Substitutions in a minibinder against a DUF2007 domain-containing protein

The target was a DUF2007 domain-containing protein from Methanomicrobiaceae.

Target sequence: MVIRVHEQKDLIEKVKLVFSNYTDLDIVMGELASLGFLRTGGNPDILALENTELELYIHINIDNNEKILNYEVLTFDDIKKSLE

Starting binder: GPRSPARRAYERLQAAARRLRASPTQPEFQRIQARLDALYARLRRVLDERGGDPAGEAEARRIRAEARAYRRRENELLAEITEAWIELRRALQ

Every effect on binding described here, like every structure, came from computation rather than experiment.

Trial 1. The binder received p.Arg7Leu + p.Arg64Glu + p.Glu74Trp. Arg7 had grazed target Leu83, while Arg64 and Glu74 had formed salt bridges with target Asp24 and Arg39, respectively. The variant scored far below its parent, the starting design, and could not be placed reliably on the target. Losing both charge pairs was a plausible cause, especially with an acid now near target Asp24.

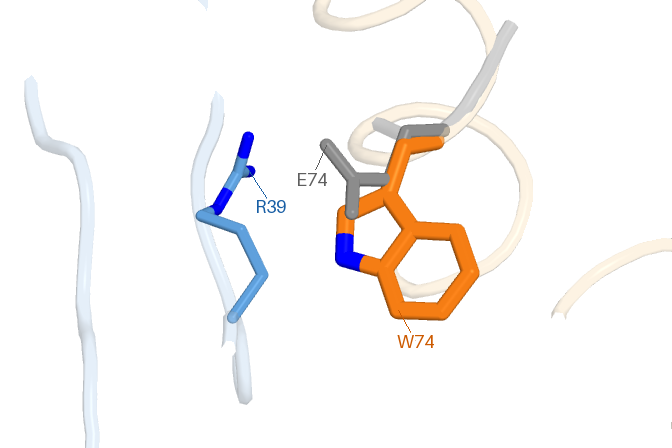
Binder p.Glu74Trp, overlaid on the parent's pose near target Arg39, with the old side chain gray, the new one orange and target residues blue. Here and below, any dashes link polar atoms that lie close in one sampled model; the description keeps to bonds found in a majority of the models.

Trial 2. In p.Leu43Met + p.Arg44Gln + p.Arg64Asn, the replaced residues had, in order, rested against target Asp26 and Ile27, hydrogen-bonded to target Tyr22, and paired with target Asp24. This set came out far behind the parent in the prediction. No dependable binding geometry emerged. Removing two positive charges beside an acidic stretch of the target may have contributed.

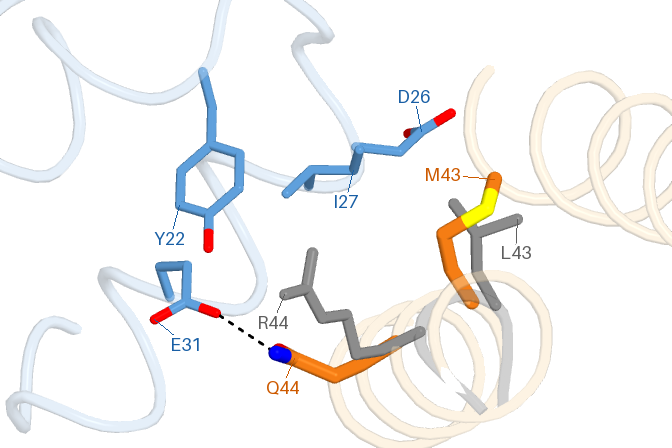
Binder p.Leu43Met + p.Arg44Gln with target Tyr22, Asp26, Ile27 and Glu31.

Trial 3. Next came p.Tyr40Leu + p.Leu47Glu + p.Arg71Tyr. Binder Tyr40 had covered target Asp26, Met29 and Gly30, binder Leu47 had touched target Ile27, and Arg71 had bridged target Asp26 and Glu66. The combination was expected to reduce affinity sharply. Its placement was uncertain, and no single substitution could be blamed, although all three disturbed contacts with the same target helix.

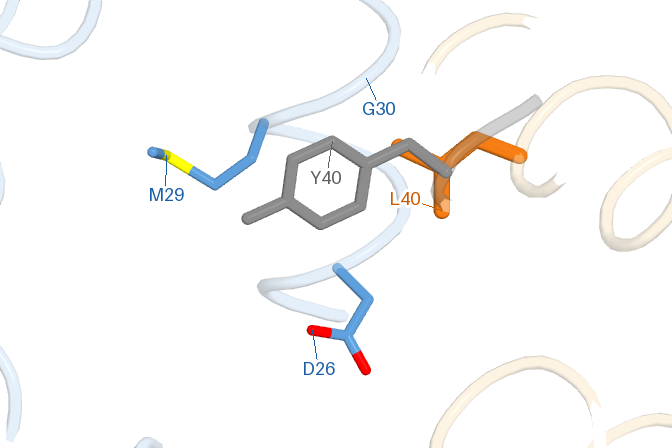
Binder p.Tyr40Leu with target Asp26, Met29 and Gly30.

Trial 4. On its own, p.Glu74Gln neutralized the binder's salt-bridge partner for target Arg39. It scored below the parent. Gln74 still lay against that arginine and hydrogen-bonded to it. Since glutamine and glutamate are close in size, the comparison suggested that the negative charge itself mattered.

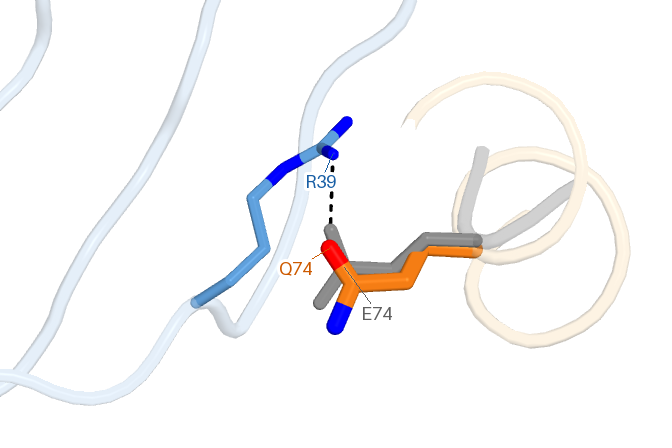
Binder p.Glu74Gln beside target Arg39.

Trial 5. The set p.Tyr10Leu + p.Arg71Glu + p.Leu78Glu altered three patches. Tyr10 had contacted target Ile79 and Leu83, Arg71 had paired with target Asp26 and Glu66, and Leu78 had lain along target Arg39, Thr40 and Gly41. By the model, the variant was much less likely to bind. It gave no trustworthy complex, though a glutamate facing two target acids could have been repelled.

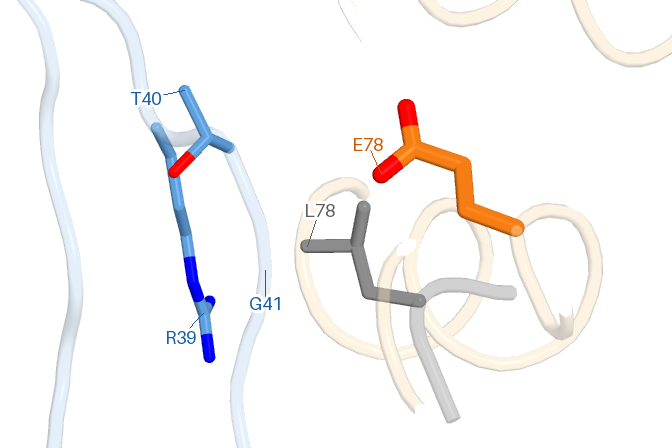
Binder p.Leu78Glu with target Arg39, Thr40 and Gly41.

Trial 6. With p.Arg44Lys + p.Leu78Tyr + p.Ile86Glu, the binder changed its hydrogen-bond partner for target Tyr22, its leucine on the target's Arg39 to Gly41 strand, and an isoleucine brushing target Asn43. Together they were predicted to be very harmful. Lys44 paired with target Glu31, Tyr78 hydrogen-bonded to the backbone of target Arg39, and Glu86 bonded to target Asn43 while touching target Ile46. These reasonable-looking contacts did not explain the drop.

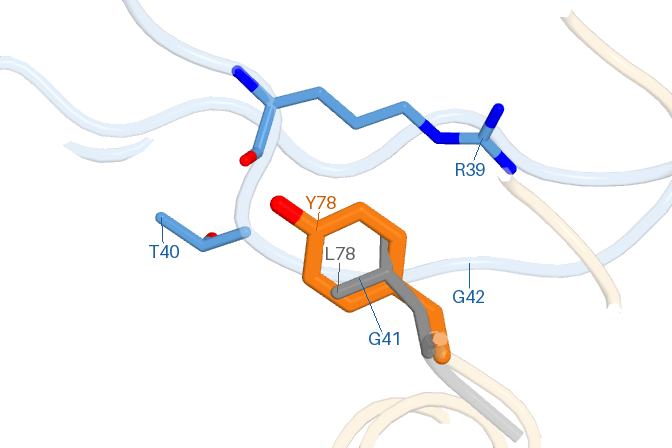
Binder p.Leu78Tyr with target Arg39, Thr40, Gly41 and Gly42.

Trial 7. The substitution p.Leu47Phe enlarged a residue in the binder's second helix that had leaned on target Ile27. It came out behind in the prediction. Phe47 kept that contact, while binder Arg7 and Arg71 gained contacts with target Leu83 and target Leu47, respectively. Perhaps the rigid ring fitted this spot less comfortably than leucine.

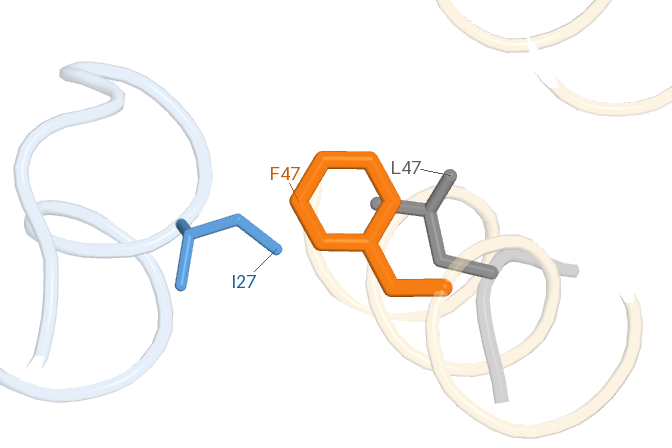
Binder p.Leu47Phe beside target Ile27.

Trial 8. Near the binder's C-terminus, p.Leu92Arg replaced a leucine that had rested on target Ser82. The change was expected to enhance affinity, and this variant became the parent. Arg92 hydrogen-bonded to that serine and also reached target Ile79. A long aliphatic stem with a polar tip probably suited this partly polar surface.

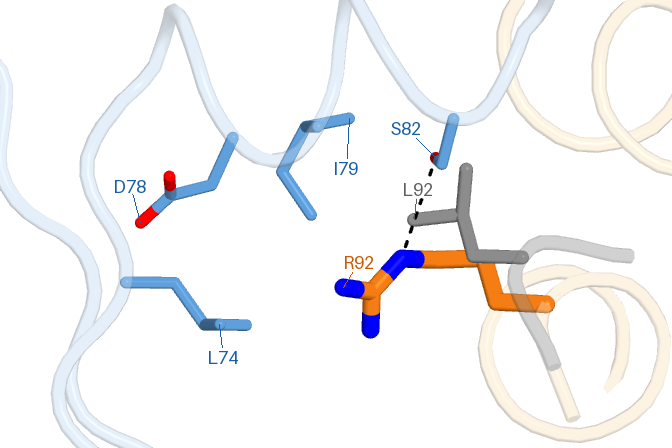
Binder p.Leu92Arg with target Leu74, Asp78, Ile79 and Ser82.

Trial 9. Before p.Gln33Leu, the binder's glutamine had made only glancing contact with target Leu38 and Arg39. The variant scored far below the new parent. Leu33 merely skimmed target Arg39, a difference too small to explain the result, although this peripheral position may have preferred a polar side chain.

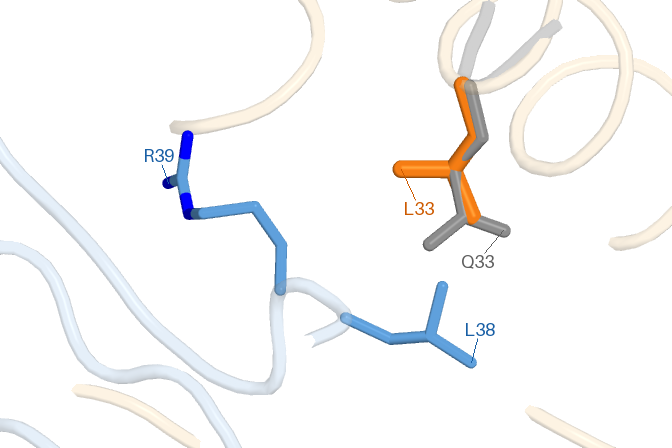
Binder p.Gln33Leu with target Leu38 and Arg39.

Trial 10. In the third helix, p.Arg89Met exchanged an arginine that lay against target Ile46 and His59 in the parent. It was predicted to be harmless but no help, and was not retained. Met89 kept the histidine contact, suggesting that the positive charge was dispensable here.

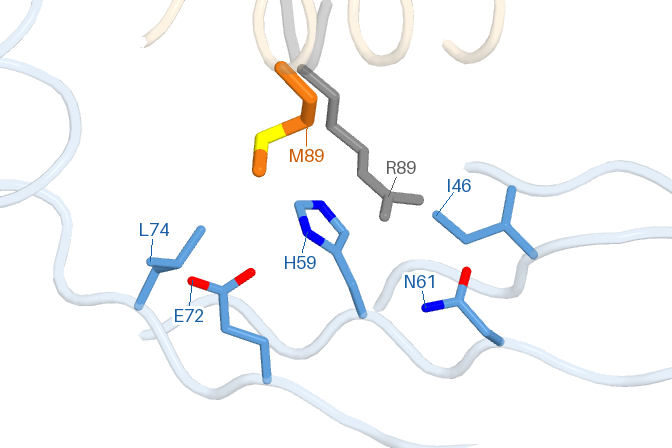
Binder p.Arg89Met with target Ile46, His59, Asn61, Glu72 and Leu74.

Trial 11. The single substitution p.Tyr40Lys replaced the ring spanning target Asp26, Met29 and Gly30. Binding became much less likely, by the model. Lys40 touched the methionine and glycine but lost the aspartate, despite its opposite charge. Glycine leaves an open patch on a helix, which a broad ring probably covered better than a flexible chain.

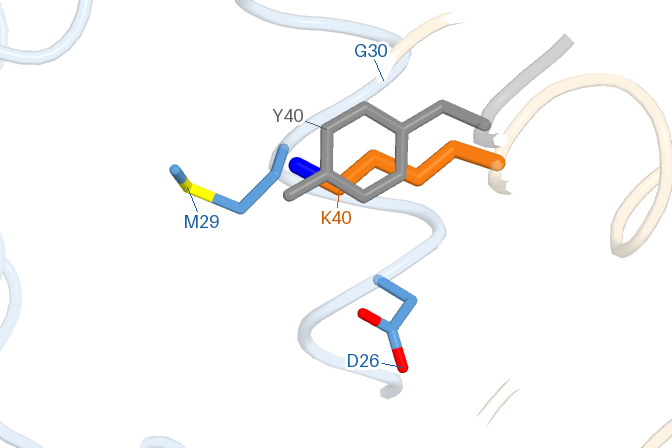
Binder p.Tyr40Lys with target Asp26, Met29 and Gly30.

Trial 12. This trial combined p.Gln33Glu + p.Leu43Ser + p.Ile81Pro. Leu43 had sat against target Asp26 and Ile27, whereas Gln33 had only grazed target Leu38 and Arg39, and Ile81 target Thr40. The trio came out ahead in the prediction and was carried forward. All three new residues touched the target only lightly. Binder Arg44 gained contact with target Ile27 and binder Leu47 with target Tyr22, while Arg68 lost a salt bridge to target Glu66 and Thr82 its contact with target Asn43. The smaller serine may have let its neighbors settle, but its effect was not isolated.

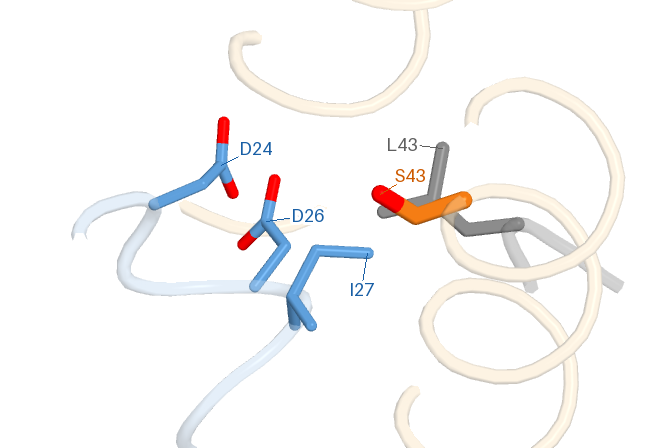
Binder p.Leu43Ser with target Asp24, Asp26 and Ile27.

Trial 13. In p.Ser43Leu + p.Ala79Pro + p.Pro81Ser, the outgoing serine had skimmed target Asp24, Asp26 and Ile27, the alanine had no lasting contact, and the proline had brushed target Thr40. The result scored far below the parent. Leu43 regained its earlier packing, but binder Leu47 left target Tyr22 and Arg68 lost a hydrogen bond to the backbone of target Asn64. Neither Pro79 nor Ser81 engaged the target steadily. Proline at 79 might have distorted the helix beside binder Leu78, though the other substitutions could also have been responsible.

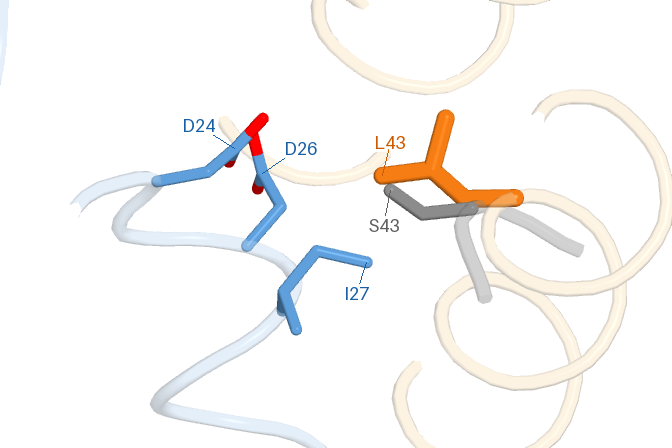
Binder p.Ser43Leu with target Asp24, Asp26 and Ile27.

Trial 14. The pair p.Asp37Asn + p.Ala67Met changed residues just within reach of target Ala33 and Asp26, respectively. It was predicted to be harmful. Asn37 remained marginal, while Met67 pressed against target Asp26. Binder Tyr40 shifted from target Asp26 and Met29 toward Ile27 and Glu31, so the methionine may have displaced a more useful contact.

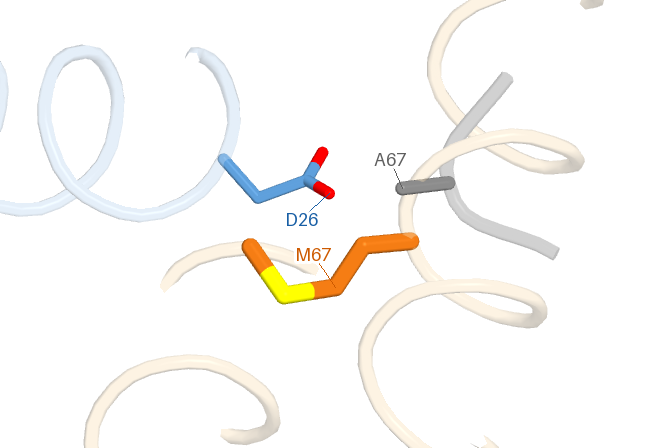
Binder p.Ala67Met beside target Asp26.

Trial 15. With p.Arg64Lys, the binder swapped the base that had paired with target Asp24. The variant scored about level with the parent, which stayed in place. Lys64 bridged both target Asp24 and Asp26, and binder Asn75 gained a hydrogen bond to the backbone of target Asn43. Either positive side chain apparently served.

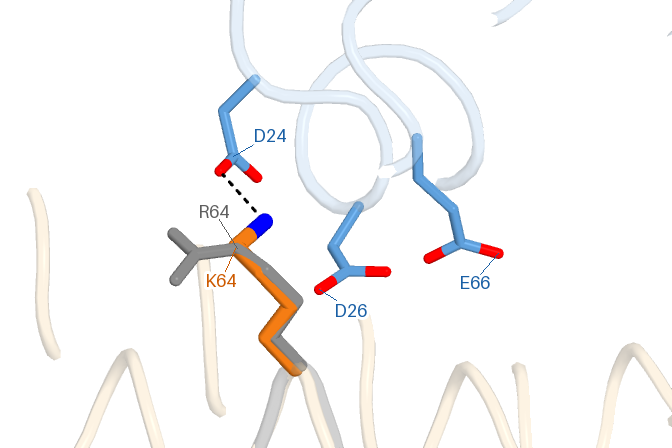
Binder p.Arg64Lys with target Asp24, Asp26 and Glu66.

Trial 16. The substitutions were p.Tyr10Ala + p.Tyr40Phe + p.Arg71Tyr. Tyr10 had met target Ile79 and Leu83, Tyr40 had covered target Asp26, Met29 and Gly30, and Arg71 had touched target Leu25 while bridging target Asp26 and Glu66. A large reduction in affinity was expected. The model found no convincing arrangement. Lost packing and charge pairing were plausible causes, and the role of Tyr40's hydroxyl remained unresolved.

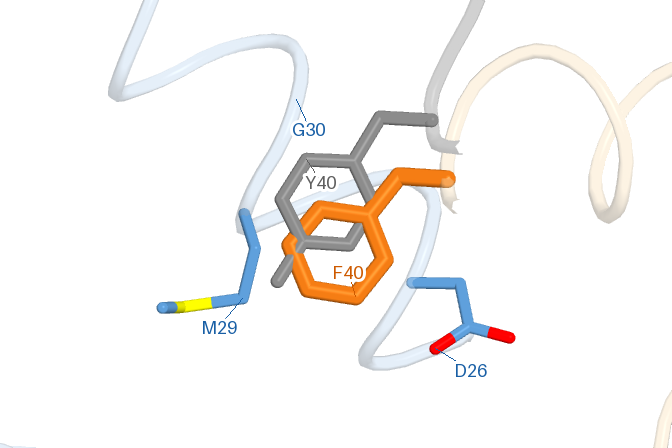
Binder p.Tyr40Phe with target Asp26, Met29 and Gly30.

Trial 17. Three aromatics changed in p.Phe29Gln + p.Tyr40Asn + p.Trp85Phe. Phe29 had grazed target Arg39, Tyr40 had occupied its patch around target Gly30, and Trp85 had rested on target Tyr57 and His59. The prediction put this variant far behind. Gln29 bonded to the backbone of target Arg39, Asn40 touched target Asp26 and Ile27, and Phe85 met target Ile46, Ala48 and His59. Binder Leu47 lost target Tyr22 and Ile27. Reduced hydrophobic coverage probably outweighed the added hydrogen bonding.

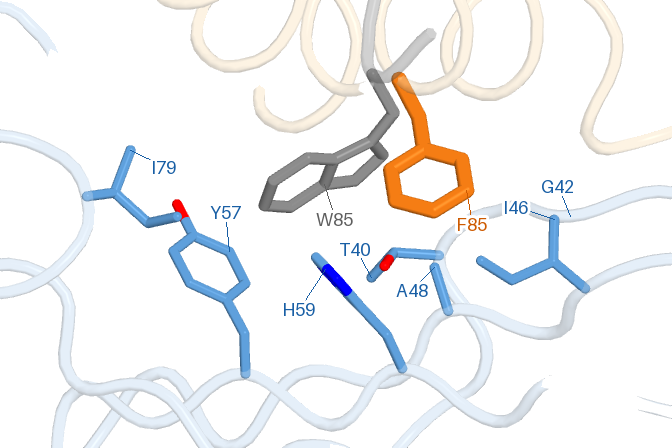
Binder p.Trp85Phe with target residues including Ile46, Ala48, Tyr57 and His59.

Trial 18. Before p.Phe29Tyr + p.Arg44His + p.Arg92Gln, Phe29 had brushed target Arg39, Arg44 had touched target Ile27 and paired with target Glu31, and Arg92 had engaged target Ile79 and Ser82. The set was predicted to be strongly harmful. Tyr29 hydrogen-bonded to the backbone of target Arg39, and Gln92 to target Ser82 and the Ile79 backbone. His44 made a hydrogen bond in place of the salt bridge, and binder Leu47 lost target Tyr22. Those last two changes may have cost more than the new bonds returned.

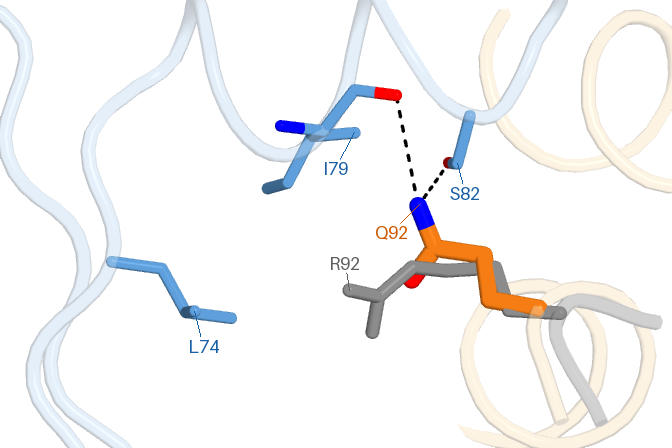
Binder p.Arg92Gln with target Leu74, Ile79 and Ser82.

Trial 19. The pair p.Phe29His + p.Arg89Met replaced a ring skimming target Arg39 and an arginine lying on target His59. It scored above the parent and was kept. His29 had no persistent contact, and Met89 settled on target Leu74. Binder Trp85 gained a hydrogen bond to target His59, Thr82 regained target Asn43, and Arg92 traded its Ile79 contact and Ser82 hydrogen bond on the target for a salt bridge with target Glu72. Since p.Arg89Met alone had been neutral, the gain may have depended on His29 or on the substitutions inherited from trial 12.

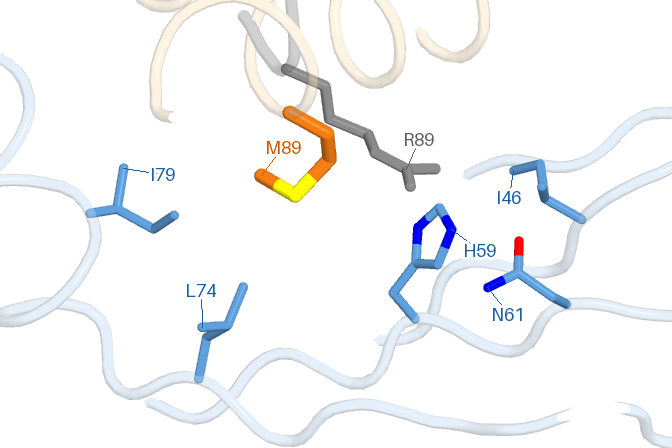
Binder p.Arg89Met with target Ile46, His59, Asn61, Leu74 and Ile79.

The best design overall carried p.Phe29His + p.Gln33Glu + p.Leu43Ser + p.Ile81Pro + p.Arg89Met + p.Leu92Arg. It scored far above the start, with a confidently modelled interface.

Final binder: GPRSPARRAYERLQAAARRLRASPTQPEHQRIEARLDALYARSRRVLDERGGDPAGEAEARRIRAEARAYRRRENELLAEPTEAWIELMRARQ

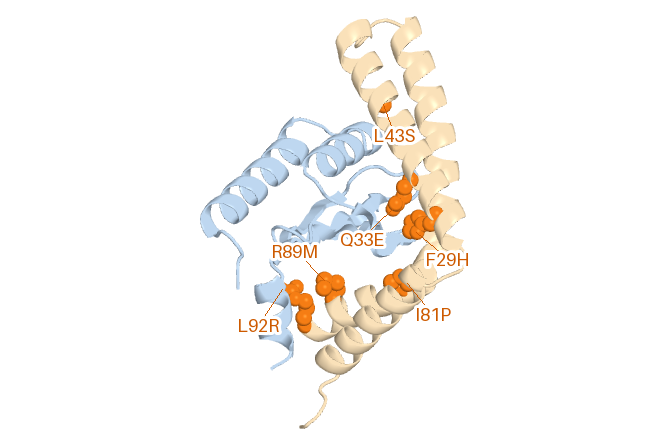
The final complex, with the target pale blue, the binder pale orange and side chains differing from the start as orange spheres.

Against this target, the predictions favored complementary charges: binder Arg44 facing target Glu31, arginine or lysine at 64 facing target Asp24, Arg71 between target Asp26 and Glu66, and Glu74 against target Arg39. For packing, they favored binder Tyr40 over target Met29 and Gly30, and leucine rather than phenylalanine at 47. The best design also retained Tyr10 on target Ile79 and Leu83, binder Asn75, Leu78 and Thr82 along the target's Arg39 to Asn43 strand, and Trp85 by target Tyr57 and His59, although none of these was varied alone.

The predicted gains came from changes around that core. Arginine at binder position 92 helped by itself, whereas His29, Glu33, Ser43, Pro81 and Met89 were favored only in combinations. The predictions argued against neutralizing binder Glu74, putting lysine at 40 or leucine at 33, and replacing several central charged or aromatic residues at once, even when new hydrogen bonds appeared in exchange.